A binder for this site has to deal with oil and charge together. The target, a single-stranded DNA-binding protein from Rountreeviridae (possibly just one domain of it), mixes aromatic and aliphatic side chains with glutamates and lysines across its strands and loops. Covering the nonpolar groups releases water, but burying a charge without a partner is costly.

Target sequence: MALQFNTIGFINFNKDYNKVLKSGAITVSFTSSTKNKDGEYETQYFNGLIPAKLAQHVKPFLNKELVKISGIASQAQKGYINFTILEVQQYKKETKSDVTDNDLPF

The starting design is an antibody Fv: VH: QVQLKQSGAELMKPGASVKISCKATGYTFTSFAMEWVKQRPGHGLEWIGEIDPGINRLNYNEKFKGKATLTADTSSNTAYMQLSSLTSEDSAVYYCARQSFVIGPSDYSFYFKFWGQGTSVTVSS VL: DIQLTQSPASLSASVGETVTITCRASGNLDNDVAWYQQKQGKSPQLLVYNANKLADGVPSRFSGSGSGTQYSLKINSLQPEDFGNYYCQHDYQRLFTFGGGTKLELK

Modelled complex:
């Protein structure tokens, strides 16, 4: 059984660090927040993979919207963890977006 | 504890560029976005943009696209803002501020808890 | 874009008075509102976040309230150190907007 994860955060695509793979899958950075020992929320960043079939669904949330993120985690070489995003849901209210698809390479 | 120390005042000529620094201490630099704010005399506060230094994510106010360029150096815990093609309209005090937030199951809020001391930029005629 | 209108733009009051500053929006802010104080020659300082949560170290005579499109900052029993400028703030998906400000002056 794969290790499952759920969090609330942002999904970011930055063309300097992220890319669209030949399969159509997308590499992304996604966030989670945690309370530190002083009681202040801090951001944690994770590298994630969005499967090709999910890419168009996730596109309107990229770089702006707070979302519910779920998927599976698996062990990679050198102890790194692979995060595969399998579901993205709007966290709060429906967002009307002015962001155009022109800024995304897919 | 948390401190944001900005570079000193700048006197600039029209058409030049200036780069303002904001050195952060007392917290994990990559865990918080850095915000930039403009204040002209008599004009209040105006948000310029933000950078998430952990992933170099940028978000600009449309008014400042092409005017301001935000960068960060995680090895020195320093954020930078470059202003290009200076005019008299760019004469202002510029602040860096560290974003803070709460994110809960049913609510969230973003706000600026810590501010730098400000950097005065004066563009002579 | 959501527009923020602060009122009044300026306000004269005496020490010991209670004052209220209002931030009105063109759309629902969902309590994502912060308030800042800026004294002459100094950086802004956070007073209130999430509409009604008082920042650490801020005196209890400050309070935030409101919902929907209208939010207020109330200062009970004004002290000499309370005179200065006040700004509300909102963000839509981390695109931040400040109100025009309110100058609070000693009468």
């Amino acid at each position: 059984m794969a290790l499952q994860f759920n969090t609330i955060g942002f999904i970011n695509f930055n063309k300097d660090y992220n890319k669209v793979l030949k399969s159509g899958a997308i590499t992304v950075s996604f966030t989670s927040s945690t309370k530190n020992k002083d009681g202040e929320y801090e951001t944690q960043y994770f590298n994630g993979l969005i499967p090709a079939k999910l890419a168009q669904h996730v596109k309107p949330f990229l770089n702006k919207e707070l979302v519910k993120i779920s998927g599976i985690a698996s062990q990679a070489q050198k102890g790194y963890i692979n995060f595969t995003i399998l579901e993205v849901q709007q966290y709060k209210k429906e967002t009307k977006s002015d962001v155009t698809d022109n800024d995304l390479p897919f | 504890q948390v401190q944001l120390k900005q570079s000193g005042a700048e006197l600039m000529k029209p058409g030049a560029s200036v780069k303002i620094s904001c050195k952060a201490t007392g917290y994990t630099f990559t865990s918080f976005a850095m915000e930039w704010v403009k204040q002209r005399p008599g004009h209040g506060l105006e948000w310029i943009g933000e950078i998430d230094p952990g992933i170099n994510r940028l978000n600009y106010n449309e008014k400042f696209k092409g005017k301001a360029t935000l960068t960060a150096d995680t090895s020195s815990n320093t954020a930078y803002m470059q202003l290009s093609s200076l005019t008299s309209e760019d004469s202002a005090v510029y602040y860096c501020a560290r974003q803070s937030f709460v994110i809960g199951p049913s609510d969230y809020s973003f706000y600026f808890k810590f501010w730098g001391q400000g950097t005065s930029v004066t563009v002579s005629s | 874009d959501i527009q923020l209108t602060q009122s009044p733009a300026s306000l004269s009051a005496s020490v010991g008075e209670t004052v209220t500053i209002t931030c009105r929006a063109s759309g629902n802010l969902d309590n994502d509102v912060a308030w800042y104080q800026q004294k002459q020659g100094k950086s802004p300082q956070l007073l209130v976040y999430n509409a009604n949560k008082l920042a650490d170290g801020v005196p209890s005579r400050f309070s935030g309230s409101g919902s929907g499109t209208q939010y207020s900052l109330k200062i009970n029993s004004l002290q000499p150190e309370d005179f200065g400028n006040y700004y509300c703030q909102h963000d839509y998906q981390r695109l931040f907007t400040f109100g025009g400000g309110t100058k609070l002056e000693l009468k």

All structures and binding changes here are computed, not measured in the lab. HC and LC mark the binder's heavy and light chains, and numbering is sequential along each chain. Each mutant is built on and compared with the baseline, the best design so far.

## Mutant 1: HC D52K + LC Y92L

Predicted binding after HC D52K + LC Y92L is much weaker. HC D52, in CDR-H2, only grazes target Y45, and LC Y92, in CDR-L3, has no lasting target contact. The mutant cannot be placed reliably on the target, and these sparse contacts do not explain why.

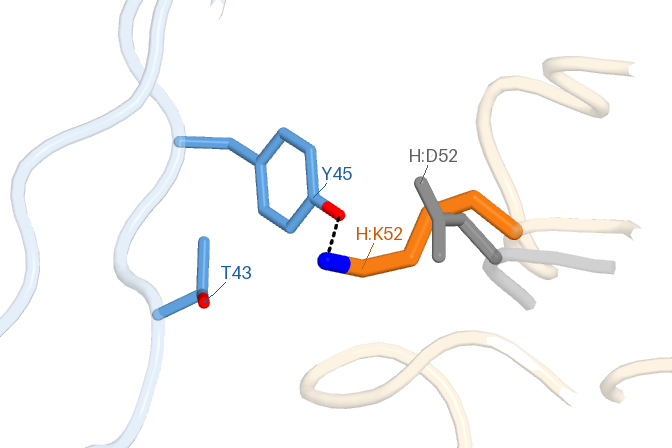
HC D52K near target T43 and Y45, with the old side chain gray, the new one orange and target residues blue. Dashes in these pictures mark polar contacts in a single prediction; some don't hold up in repeat predictions, and the text doesn't count them.

## Mutant 2: HC S31Q + G104Y

Under HC S31Q + G104Y, predicted affinity goes down sharply. HC S31, in CDR-H1, lies against target E42 and hydrogen-bonds with T43, while the backbone of HC G104, in CDR-H3, bonds to target Y91. No dependable pose emerges. Both replacements are larger and may crowd places where the binder's backbone must come close.

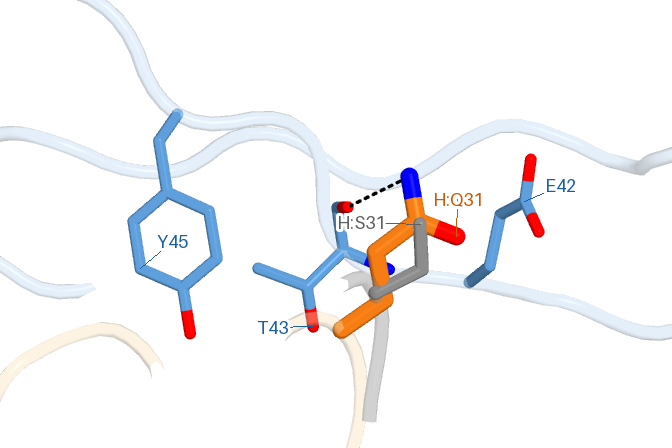
HC S31Q with target E42, T43 and Y45.

## Mutant 3: HC F101V + I103L

Should HC F101V + I103L be adopted, the target is expected to be held far more weakly. In CDR-H3, HC F101 rests on target S33, Y41 and E42, and HC I103 meets target L66. The mutant's placement is uncertain. Both positions stay hydrophobic, so shape may matter: valine covers less surface than a ring, and leucine branches differently from isoleucine.

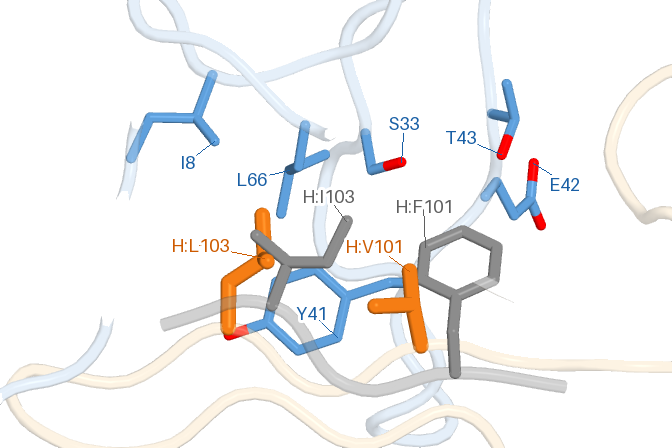
HC F101V + I103L with target I8, S33, Y41, E42, T43 and L66.

## Mutant 4: LC Y92D + Q93E

As far as modelled binding goes, LC Y92D + Q93E is detrimental. LC Y92 has no regular target partner, but LC Q93 sits against target K64 and E65. A carboxylate there could be drawn to the lysine yet repelled by the glutamate, and the neighbouring aspartate adds more negative charge. Without a trustworthy pose, this remains an inference.

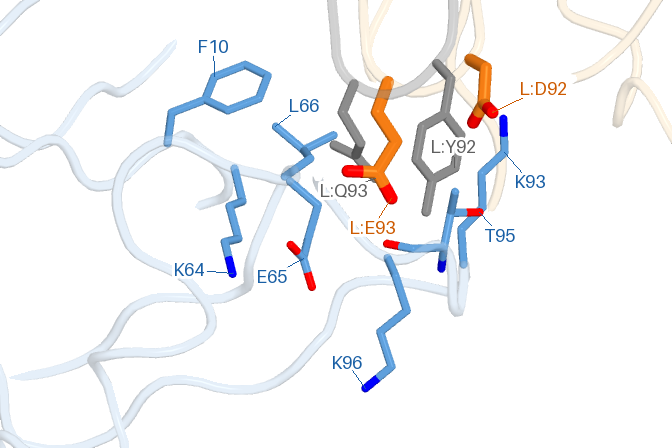
LC Y92D + Q93E with target F10, K64, E65, L66 and K93.

## Mutant 5: HC I55R + R98Y

The predicted effect of HC I55R + R98Y is that binding gets much weaker. HC I55, in CDR-H2, nestles against target N12 and Y45, and HC R98, at the base of CDR-H3, forms a salt bridge with target E40. The mutant finds no convincing fit. Tyrosine cannot supply that charge pair, and arginine may suit the isoleucine's close packing poorly.

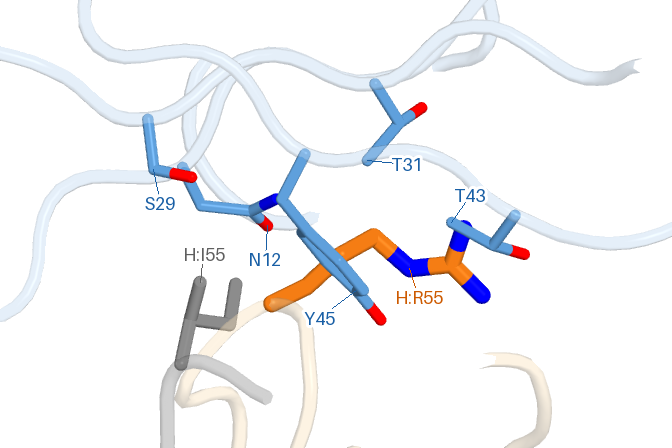
HC I55R laid onto the baseline pose, with target N12, S29, T31, T43 and Y45.

## Mutant 6: HC R98N + F101N

Computed binding after HC R98N + F101N is far weaker, and the docking is unresolved. Short, neutral asparagine offers neither the charge that HC R98 presents to target E40 nor the ring that HC F101 lays on target S33, Y41 and E42. Either loss could be responsible.

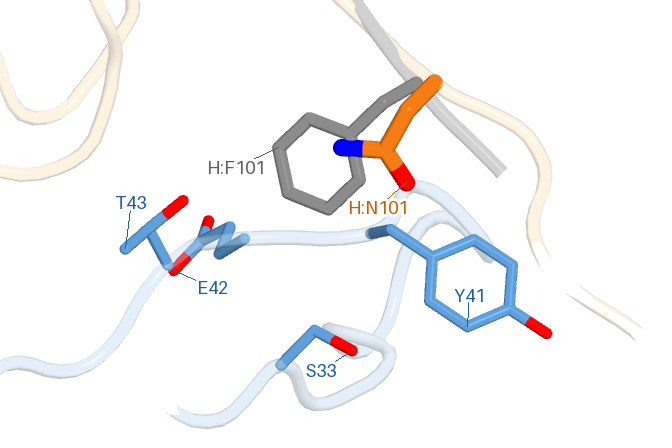
HC F101N laid onto the baseline pose, with target S33, Y41, E42 and T43.

## Mutant 7: HC F32L + Y108N

Under HC F32L + Y108N, modelled affinity falls steeply. HC F32, in CDR-H1, covers target E40, Y41 and E42, while HC Y108, in CDR-H3, leans on target L66, Y91 and K92. No clear pose results. Both replacements are smaller, so the binder may lose packing on the strand and the loops at once.

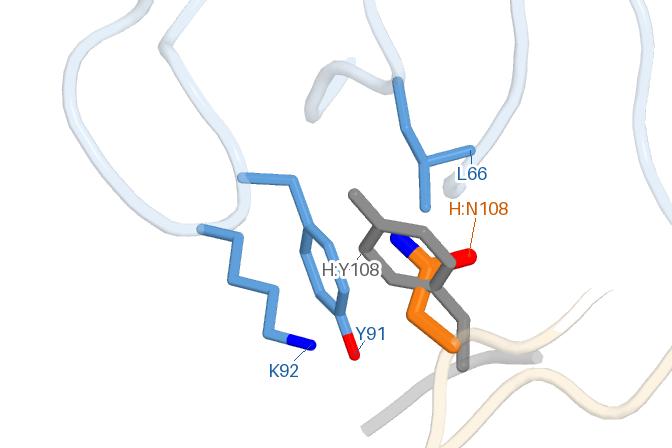
HC Y108N laid onto the baseline pose, with target L66, Y91 and K92.

## Mutant 8: HC F32W + LC N28S

With HC F32W + LC N28S, the target is predicted to be held more weakly. LC N28, in CDR-L1, makes no consistent target contact. Tryptophan keeps HC position 32 aromatic but enlarges the ring beside target E40, Y41 and E42, and the pose becomes doubtful. Taken with the leucine mutant, this hints at a preference for phenylalanine's shape, although neither substitution is tested alone.

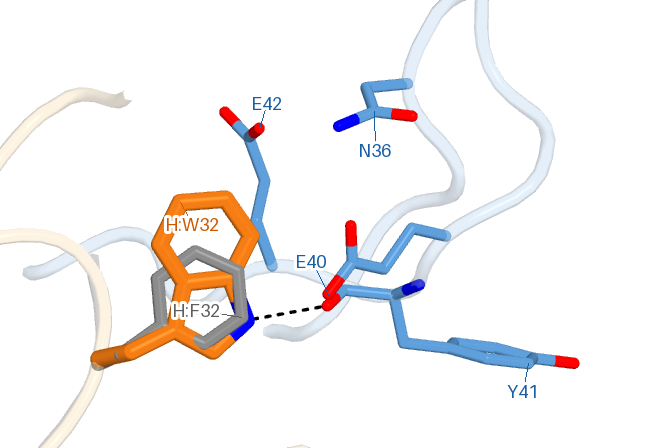
HC F32W with target N36, E40, Y41 and E42.

## Mutant 9: HC G104D + F110V

For predicted binding, HC G104D + F110V is harmful. Both sit in CDR-H3, where HC G104 bonds through its backbone to target Y91 and HC F110 meets the ring of target F10. The mutant's position is not established. Valine gives up the aromatic pairing, and aspartate may bring a poorly compensated charge to the interface.

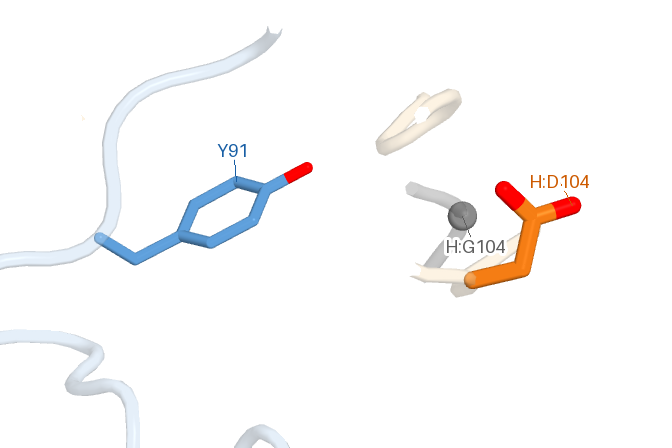
HC G104D with target Y91.

## Mutant 10: HC F101R + LC D30Y

The expected effect of HC F101R + LC D30Y is much weaker binding. Arginine might seem a good partner for target E42, but it replaces a ring that also covers target S33 and Y41. In CDR-L1, tyrosine removes the negative charge of LC D30, which lies against target K92. With no reliable pose, there is no evidence of a compensating salt bridge.

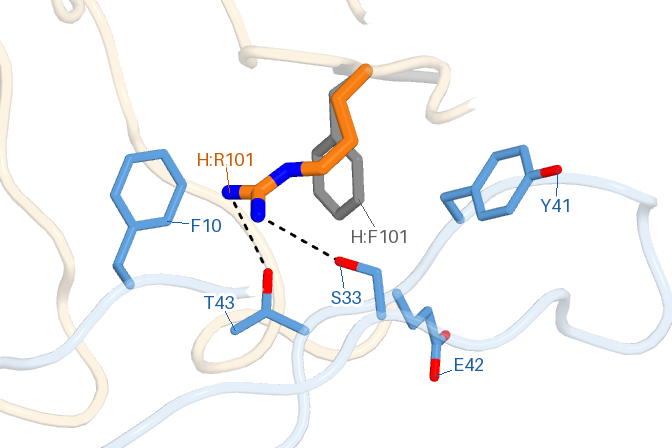
HC F101R with target F10, S33, Y41, E42 and T43.

## Mutant 11: HC I55L + LC R94D

Predicted binding after HC I55L + LC R94D is much weaker, with no settled placement. Leucine alters the branching that HC I55 presents to target N12 and Y45. LC R94, in CDR-L3, lies on target F10. Arginine's long chain and flat cationic tip suit an aromatic ring, whereas aspartate is short and negative, so this loss may contribute.

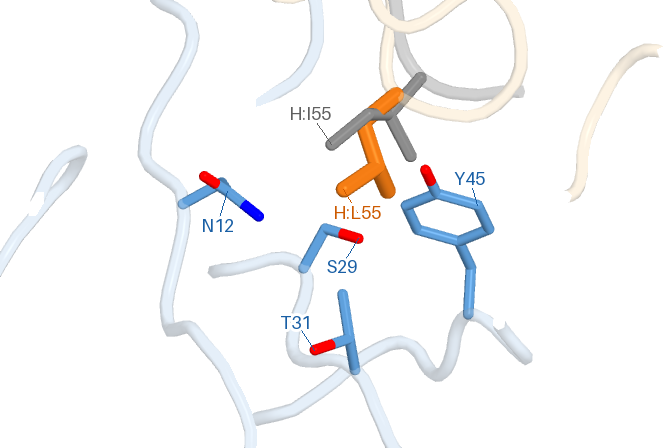
HC I55L laid onto the baseline pose, with target N12, S29, T31 and Y45.

## Mutant 12: HC R98S + P105Y

Under HC R98S + P105Y, computed affinity drops heavily, and no credible pose remains. Serine cannot replace the salt bridge to target E40. HC P105 bonds through its backbone to target Y91, and since proline restricts backbone rotation, replacing it may loosen the CDR-H3 shape that presents this bond.

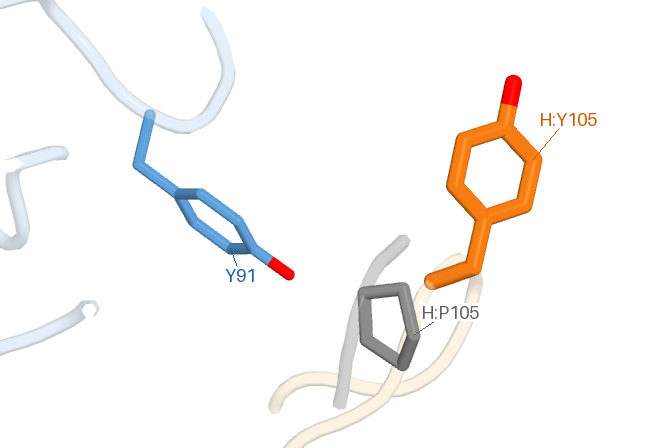
HC P105Y laid onto the baseline pose, with target Y91.

## Mutant 13: HC G104T + Y108R

Should HC G104T + Y108R be adopted, the target is expected to be held more tightly. HC T104 retains the backbone bond to target Y91. HC R108 still rests on target L66 and Y91, though no longer on K92. Nearby, HC P105 gains packing against target I8 and E94 and a backbone-to-backbone bond with E94, while HC R57 loses its hydrogen bond to target N12.

Threonine may restrain the loop without the bulk of tyrosine or the charge of aspartate, and arginine has a reach that asparagine lacks. Neither substitution can be credited alone. Both pass into the new baseline.

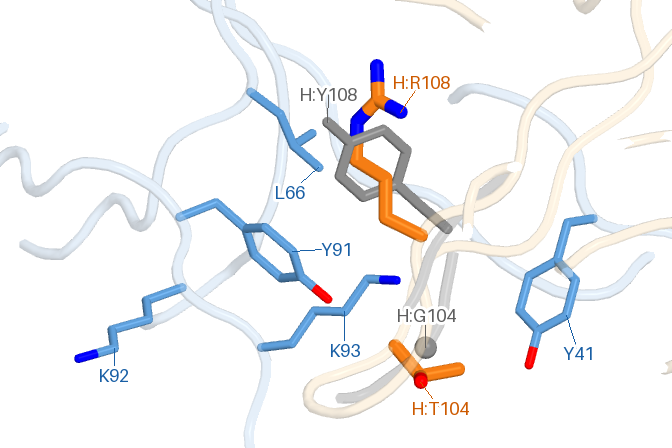
HC G104T + Y108R with target Y41, L66, Y91, K92 and K93.

## Mutant 14: HC R98S + T104M

In terms of modelled binding, HC R98S + T104M is strongly detrimental. The mutant again lacks the charge that pairs with target E40, and its pose is indeterminate. Flexible methionine may also support the backbone bond to target Y91 less well than compact threonine, but the missing arginine could be explanation enough.

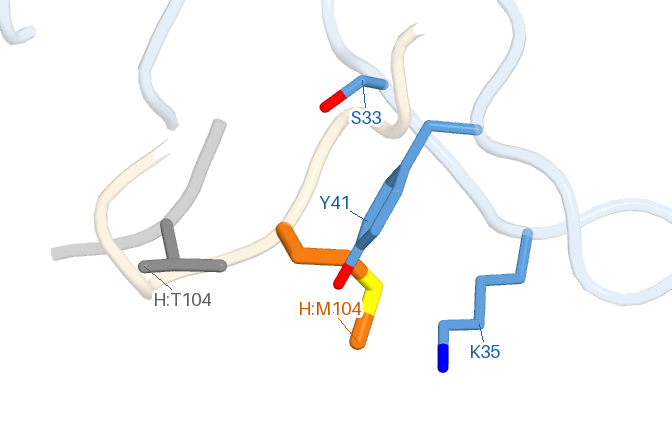
HC T104M laid onto the baseline pose, with target S33, K35 and Y41.

## Mutant 15: HC F114L + LC L95I

The predicted effect of HC F114L + LC L95I is that binding gets much stronger. HC F114, in CDR-H3, only brushes target E40, and the leucine has no persistent target contact. Neither does either residue at LC position 95, in CDR-L3.

The gains appear elsewhere: HC F101 extends onto target T43, HC P105 makes a backbone bond to target Y91, and LC D32 forms a salt bridge with target K93. HC F32 loses its packing on target E40, as does LC D30 on target K93. The substitutions may act indirectly by adjusting how the loops sit, and both join the baseline.

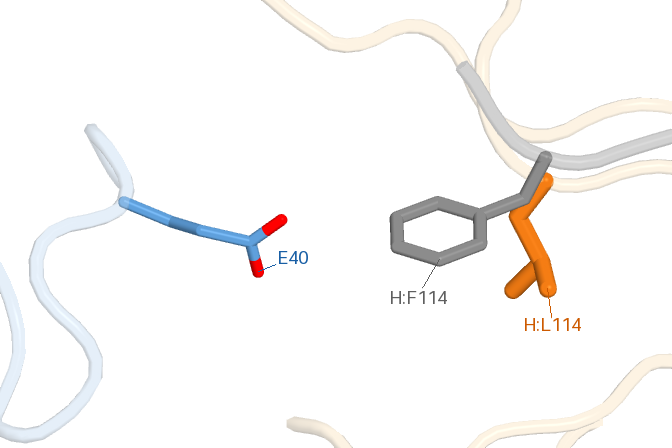
HC F114L with target E40.

## Mutant 16: HC R98Q + F101Q

Computed binding after HC R98Q + F101Q is far weaker. The salt bridge to target E40 disappears, and HC Q98 finds no stable partner. HC Q101 hydrogen-bonds to target T43 but gives up the ring's packing on target S33, Y41, E42 and T43. The binder shifts, and LC Q93 comes away from target K64. The new hydrogen bond apparently cannot repay these losses.

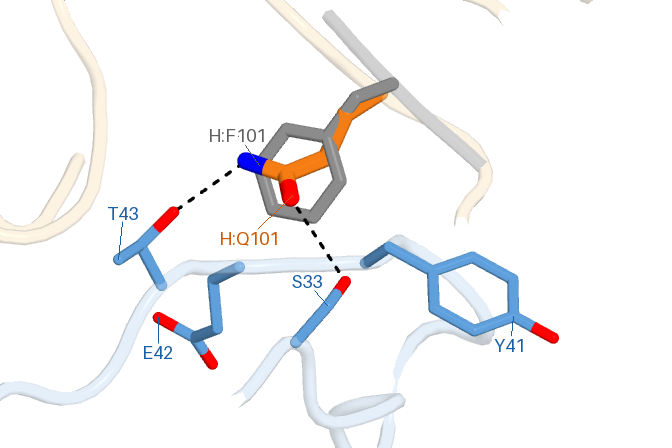
HC F101Q with target S33, Y41, E42 and T43.

## What this target asks of a binder

The best design is mutant 15, carrying HC G104T + Y108R + F114L + LC L95I. It has a confidently modelled interface and is predicted to bind much more strongly than the starting design.

Its sequence: VH: QVQLKQSGAELMKPGASVKISCKATGYTFTSFAMEWVKQRPGHGLEWIGEIDPGINRLNYNEKFKGKATLTADTSSNTAYMQLSSLTSEDSAVYYCARQSFVITPSDRSFYFKLWGQGTSVTVSS VL: DIQLTQSPASLSASVGETVTITCRASGNLDNDVAWYQQKQGKSPQLLVYNANKLADGVPSRFSGSGSGTQYSLKINSLQPEDFGNYYCQHDYQRIFTFGGGTKLELK

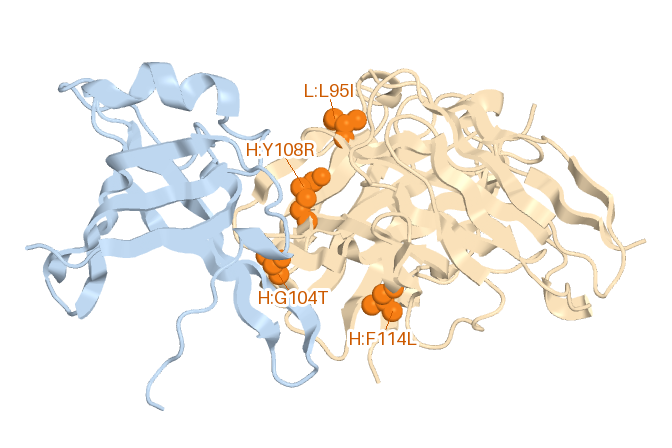
The final complex, with the target pale blue, the binder pale orange and side chains that differ from the start as orange spheres.

Along the target strand from E40 to T43, the predictions favor arginine at HC 98 to pair with E40, phenylalanines at HC 32 and 101 to cover Y41 and E42, and a small serine at HC 31 beside T43. Every mutant replacing HC R98 or F101 is predicted to bind far more weakly, though each carries a second substitution.

Around target I8, L66, Y91 and E94, they favor a CDR-H3 that combines packing with backbone hydrogen bonds: isoleucine at HC 103, compact threonine at 104, proline at 105 and long-reaching arginine at 108. Target F10 is met by HC F110 and LC R94, and target N12 and Y45 by branched HC I55. Among the charged loop residues, LC D32 pairs with target K93, and neutral LC Q93 lies against K64 and hydrogen-bonds to E65.

The predictions argue against removing the charge opposite target E40, shrinking the contacting phenylalanines or making them polar, putting bulk at HC 31 or 104, and adding acids to CDR-L3. They leave room for conservative hydrophobic substitutions just outside the contact surface, as at HC 114 and LC 95 together.